# Mutating a nanobody against an Amycolatopsis anti-sigma factor antagonist

The target was an anti-sigma factor antagonist from an unclassified Amycolatopsis. The site lay along a strand near its C-terminus and took in neighbouring strands, loops and part of a helix.

Target sequence: MDQSPSWTAVGRDALLSYRTAHPEPGVAVVGIRGEMDLATAPLMADELAAVRRTGPERLVVDLGGVAFLSSAGIGALLKLDVECGRDGVDLALIPSEPVRRVLTLAGLTECFTIIEPPSEEADRRRLA

Starting nanobody: EVQLLESGGGLVQPGGSLRLSCAASGRTSSIKAMGWFRQAPGKGREFVATIVWSVGITYYGDSVKGRFTISRDNSKNTAYLQMNSLRAEDTAVYYCAALVSRYILVSDPDAFDYWGQGTQVTVSS

Structure prediction before any mutation:
């Protein structure tokens, strides 16, 4: 890693924060935590656009810490996907349980490359 | 289309270490993730570790966190599992697996498309 990650607040009251890491050349990973709602999603979209413009070959948005994803948040992710496609950037999303549920209900899982982390309940059932 | 060859298993004392390797061949450009699963006698396959190939993000089963490390060498199409602080309960056949779907279920063995033959790891005093 080229620097120690620290969380950067988005908007007032730190309801959303993010951090960026570069685990390999050409790869950017943006971790996001908190709530992507009407107030925070446009600001997060601006930050994601800034990372995209640094020219990575691949961008991973880790939404594992996102507790709430509104329609504005979905819009930010769709905008990012369109822009990454134009720039030739491979985009992948890592959902949290709430994000996965929202994307599934919206019929959008086929629109993205999705990485599903282990769920505590599913893992517990398989290990039993 | 994808073939996986495991190596590195064997007998080790408790507290010891082993390093497993899984070399992929064939249509390796299709691989989205590689992982390790293990099966002890009388049990189902347990998720051990997965690495998402292009980006290097890793996931671990709860029983191995802090002791095992998965890594990759893209130039050799090879995944590695470094197993430290081994315990008797780590005794199992370890299977390498590869996943080619863009929907990457990192811990679900049913989502993995290609499997190696398995390598025995035995931890005994």

Both the structures and the effects of each mutation were computed, not measured. Numbering is sequential along each chain and follows no antibody scheme.

In the starting model, the nanobody's CDR3 ran alongside that strand, with Arg102, Ile104 and Val106 making main-chain hydrogen bonds to target Ile114 and Glu116. CDR2 covered a patch including target Arg58, Val60 and Ile115. Each design mutated the parent sequence, meaning the best nanobody up to that point.

## Tyrosine in place of Gly56

The Tyr56 variant outperformed the parent sequence in predicted binding. Glycine at this CDR2 position had only grazed target Glu24, whereas tyrosine rested against it, and the added surface may have helped in this background. Tyr56 was carried forward.

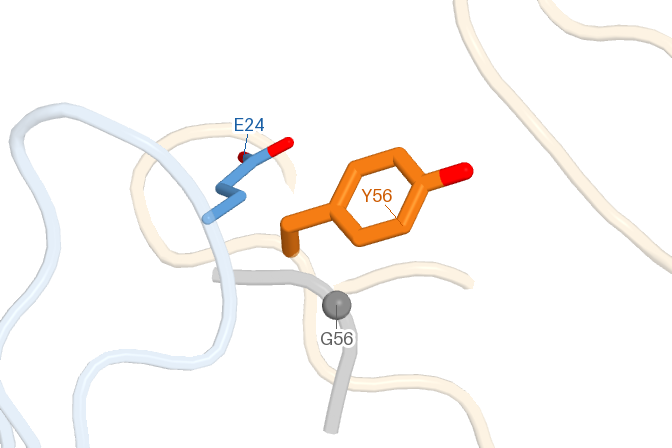
Tyrosine in place of Gly56 near target Glu24, with the old residue gray, the new one orange and the target blue. The close-ups each come from a single predicted structure, whose polar contacts are dashed; the discussion ignores those that don't recur across predictions.

## Isoleucine in place of Tyr59 and tryptophan in place of Ile104

Introducing isoleucine at 59 and tryptophan at 104 gave far looser predicted binding. Tyr59 in CDR2 had covered target Ile115, Pro117 and Pro118, while Ile104 sat in the middle of the CDR3 pairing. The variant could not be placed reliably on the target, so neither mutation could be singled out. Both were dropped.

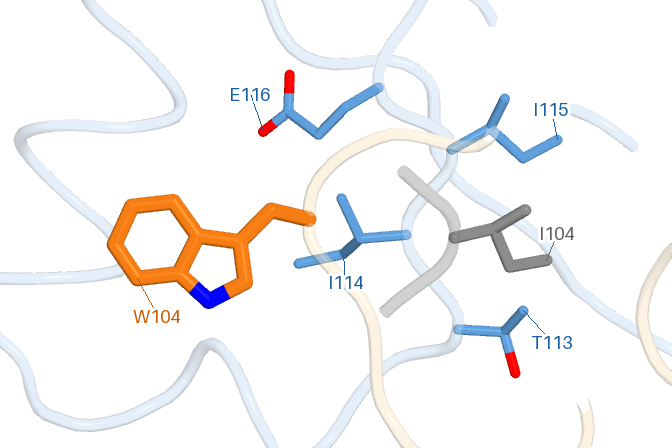
Tryptophan in place of Ile104, overlaid on the earlier pose beside target Thr113 to Glu116.

## Glutamate in place of Ser54

With glutamate at 54, predicted affinity moved downward. The CDR2 serine had made a backbone hydrogen bond to target Arg58. Glutamate instead lay against that arginine and formed a salt bridge, but binder Arg102 lost its hydrogen bond to target Thr113. The charge pair apparently did not repay those losses, and serine stayed.

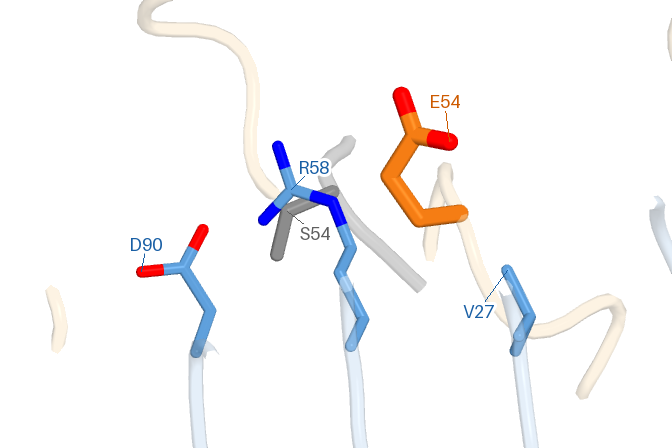
Glutamate in place of Ser54, with target Val27, Arg58 and Asp90.

## Lysine in place of Ser54

With lysine at 54, the target was predicted to be engaged less well than by the parent sequence. The backbone hydrogen bond to target Arg58 survived, so the contacts did not explain the decline, although a positive charge near arginine may have been unwelcome. Lysine was not kept.

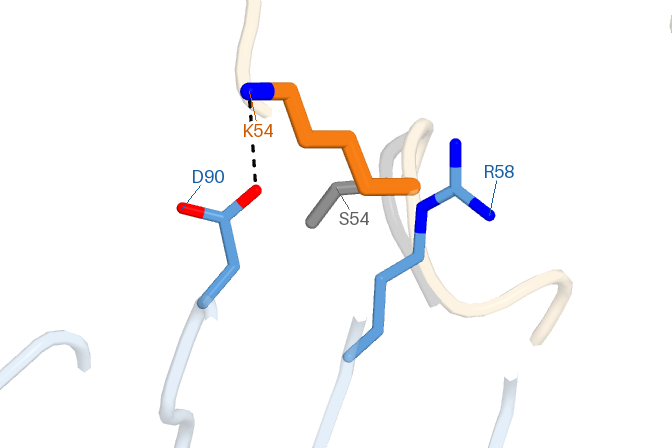
Lysine in place of Ser54, with target Arg58 and Asp90.

## Glutamate in place of Ser54 and glutamine in place of Tyr103

The variant combining Glu54 and Gln103 surpassed the parent sequence in modelled binding. Tyr103 in CDR3 had leaned on target Ile114 and Glu116 and hydrogen-bonded to the latter. Glutamine kept the contact with target Ile114 and bonded to the backbone of target Thr109 and Phe112, a role well suited to an amide.

Glu54 gave up the bond to target Arg58 and sat near the like-charged target Asp90. Since glutamate alone had been unfavorable, glutamine probably supplied the gain, though it was never tried by itself. Both mutations were carried forward.

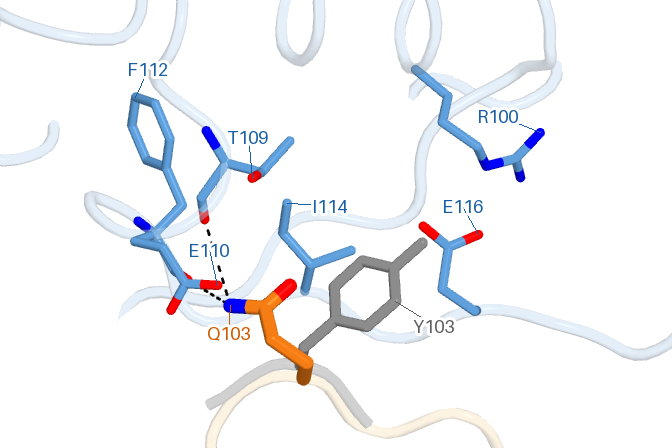
Glutamine in place of Tyr103, with target residues including Thr109, Phe112, Ile114 and Glu116.

## Leucine in place of Ile104

Introducing leucine at 104 loosened predicted binding greatly. Leucine preserved the main-chain bonds and the contact with target Ile115, and also touched target Thr113 and Ile114, but binder Val106 lost its packing against target Glu116. Isoleucine's beta branch favors an extended backbone and may have suited the pairing better. Ile104 stayed.

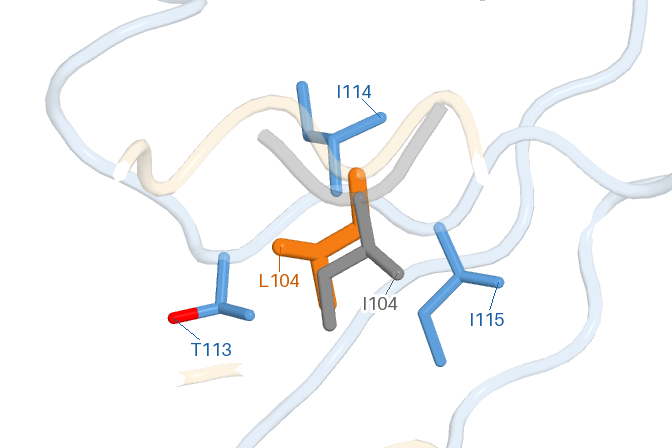
Leucine in place of Ile104, with target Thr113, Ile114 and Ile115.

## Phenylalanine in place of Val55

With phenylalanine at 55, computed affinity rose. Valine in this CDR2 position had reached only target Arg58 and Val60. The ring kept both and extended to target Asp90, Leu91 and Ala92, plausibly burying more nonpolar surface across the two strands. Phe55 joined the parent sequence.

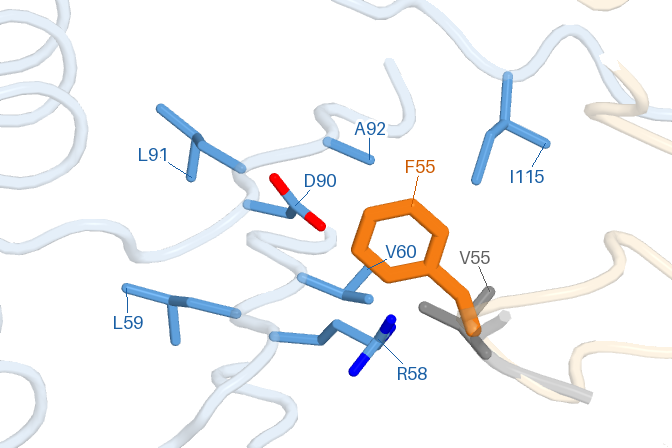
Phenylalanine in place of Val55, with target residues including Arg58, Val60 and Asp90 to Ala92.

## Isoleucine in place of Val106

With isoleucine at 106, the nanobody was expected to engage the target less well than the parent sequence did. It retained valine's main-chain bond and its packing against target Glu116, Pro117 and Pro118, and added target Ile115. No contact at this position was lost, but the extra carbon may have crowded the pairing. Valine remained.

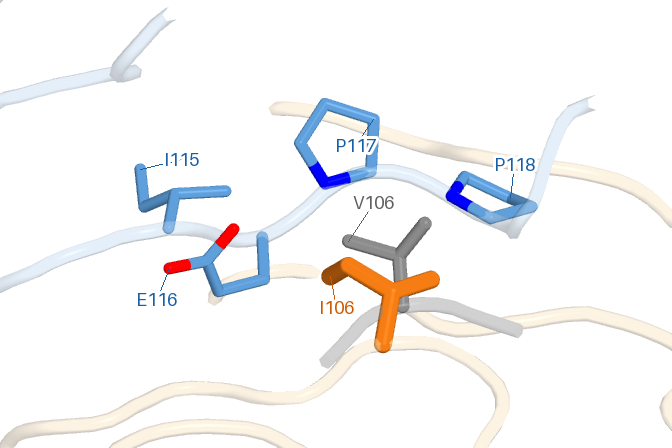
Isoleucine in place of Val106, with target Ile115 to Pro118.

## Phenylalanine in place of Arg102

The Phe102 variant fell far short of the parent sequence in predicted binding. Arginine had hydrogen-bonded to target Thr113 and the backbone of target Glu110 and Cys111, while lying against target Phe112 and Thr113. Phenylalanine kept only the packing against target Thr113 and the main-chain bond to target Ile114. Its ring offered no donors to the carbonyls at the helix end, which probably explained the loss. It was discarded.

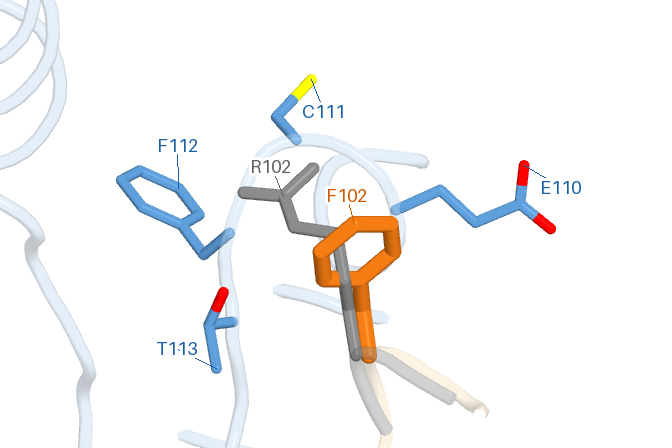
Phenylalanine in place of Arg102, with target Glu110 to Thr113.

## Tyrosine in place of Arg102

Introducing tyrosine at 102 gave looser modelled binding. Only the main-chain bond to target Ile114 remained, suggesting that one hydroxyl could not replace arginine's several donors. The contacts did not show why tyrosine cost less than phenylalanine. Arg102 was retained.

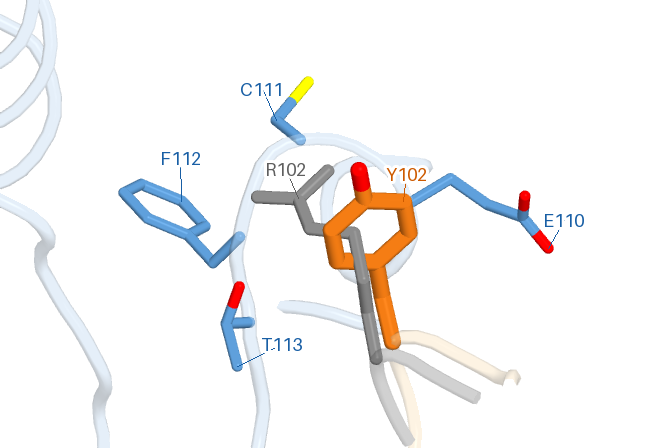
Tyrosine in place of Arg102, with target Glu110 to Thr113.

## Phenylalanine in place of Tyr59

With phenylalanine at 59, predicted affinity hardly moved. The ring still covered target Ile115, Pro117 and Pro118, and now also met target Glu121. The hydroxyl therefore seemed dispensable, but with no clear gain the parent sequence kept tyrosine.

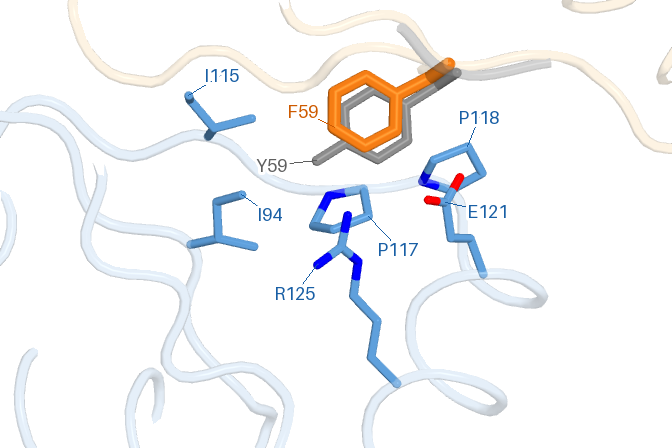
Phenylalanine in place of Tyr59, with target residues including Ile115, Pro117, Pro118 and Glu121.

## Tryptophan in place of Ile104

With tryptophan alone at 104, the target was predicted to be engaged far less well than by the parent sequence. Isoleucine had bonded to target Ile114 and Glu116 and rested on target Ile115, whereas this variant had no dependable pose. The indole was probably too bulky for the pairing, which could also account for the earlier double mutant that contained it. Isoleucine stayed.

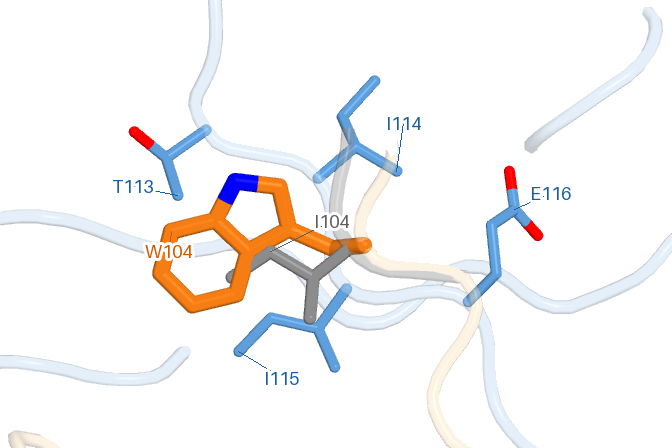
Tryptophan in place of Ile104, with target Thr113 to Glu116.

## Glycine in place of Tyr56

The Gly56 revertant roughly paralleled the parent sequence in computed binding. Packing against target Glu24 all but vanished, yet binder Arg72 in the framework regained the salt bridge it had made to that residue at the start. This may have compensated, and tyrosine's earlier advantage appeared to depend on the surrounding sequence. Tyr56 remained.

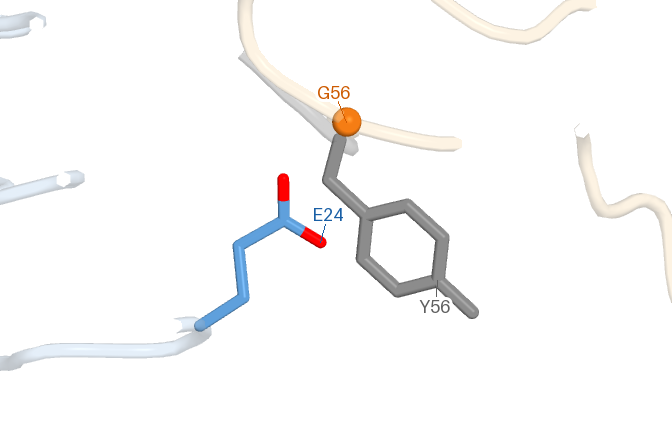
Glycine in place of Tyr56, with target Glu24.

## Asparagine in place of Phe55

Introducing asparagine at 55 weakened predicted binding. Of the patch that the ring had covered, the small polar side chain reached only target Val60. That supported the idea that this surface favored a broad hydrophobic partner, and Phe55 was kept.

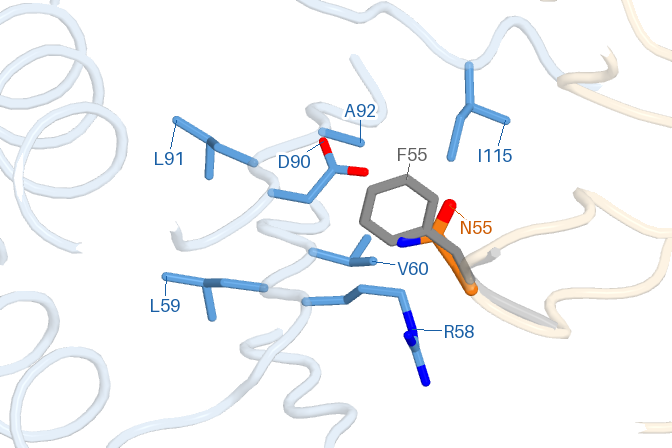
Asparagine in place of Phe55, with target residues including Arg58, Val60 and Asp90 to Ala92.

## Alanine in place of Val106

With alanine at 106, modelled affinity held about steady. Alanine lost valine's packing against target Glu116, Pro117 and Pro118 but preserved the main-chain bond to target Glu116. The backbone thus seemed to matter more here than side-chain packing. The parent sequence was unchanged.

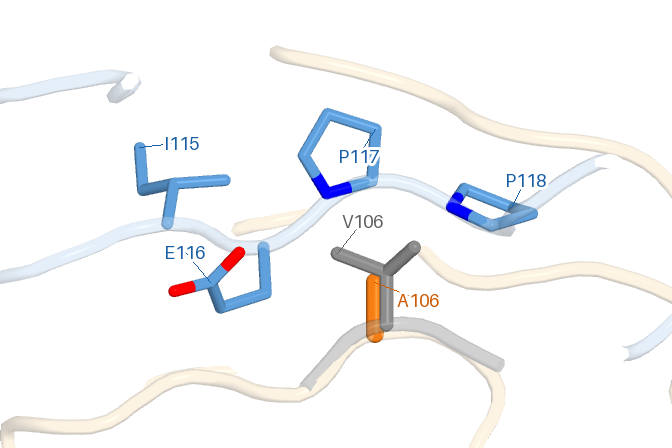
Alanine in place of Val106, with target Ile115 to Pro118.

## Methionine in place of Val106

With methionine at 106, predicted engagement of the target was far poorer than with the parent sequence. The main-chain bond persisted, but the side chain lay against target Ile115 instead of target Glu116, Pro117 and Pro118. Alanine had shed those same contacts harmlessly, so excess bulk was the likelier cause, in keeping with isoleucine's milder penalty. Valine stayed.

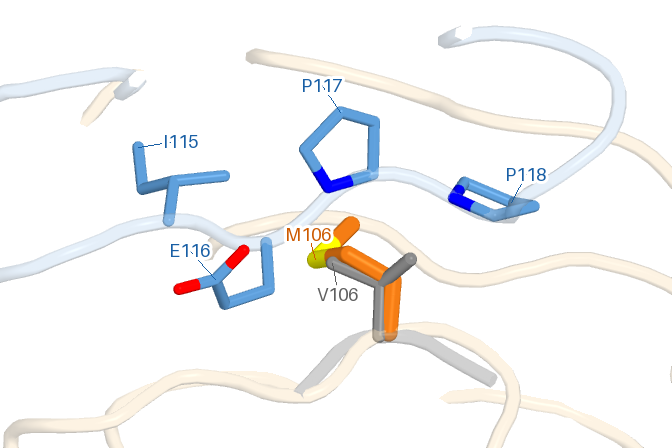
Methionine in place of Val106, with target Ile115 to Pro118.

## The final design and what the target wants

The best design carried glutamate in place of Ser54, phenylalanine in place of Val55, tyrosine in place of Gly56 and glutamine in place of Tyr103. Its predicted binding was far better than that of the starting nanobody, and its interface was modelled with confidence. In this model, Glu54 made both a salt bridge and a backbone hydrogen bond to target Arg58.

Final nanobody: EVQLLESGGGLVQPGGSLRLSCAASGRTSSIKAMGWFRQAPGKGREFVATIVWEFYITYYGDSVKGRFTISRDNSKNTAYLQMNSLRAEDTAVYYCAALVSRQILVSDPDAFDYWGQGTQVTVSS

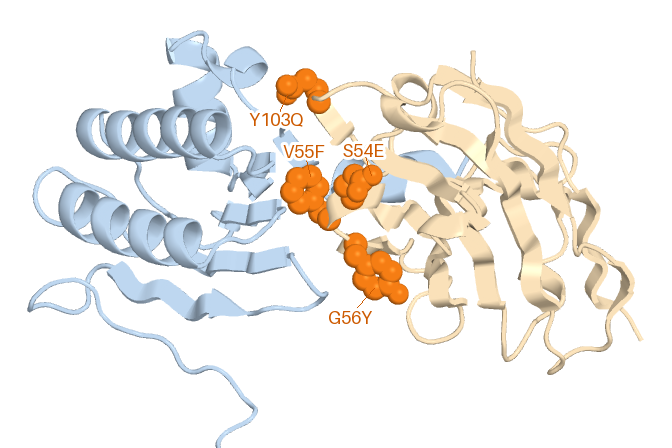
The final complex, with the target pale blue, the nanobody pale orange and the mutated side chains as orange spheres.

The predictions favored a CDR3 paired through its backbone with target Ile114 and Glu116. Along that stretch of the binder, they preferred beta-branched isoleucine at 104 and a side chain no larger than valine at 106. They also favored hydrogen-bond donors facing the end of the target helix: arginine at 102 and, probably, glutamine at 103.

In CDR2, they favored a broad hydrophobic ring at 55 over target Val60 and Ala92, and accepted tyrosine or phenylalanine at 59. Tyrosine at 56 helped only in some contexts, and neither charge at 54 helped alone. The mutations they disfavored most consistently were aromatic rings at 102, leucine or tryptophan at 104 and added bulk at 106, and they also argued against a small polar side chain at 55.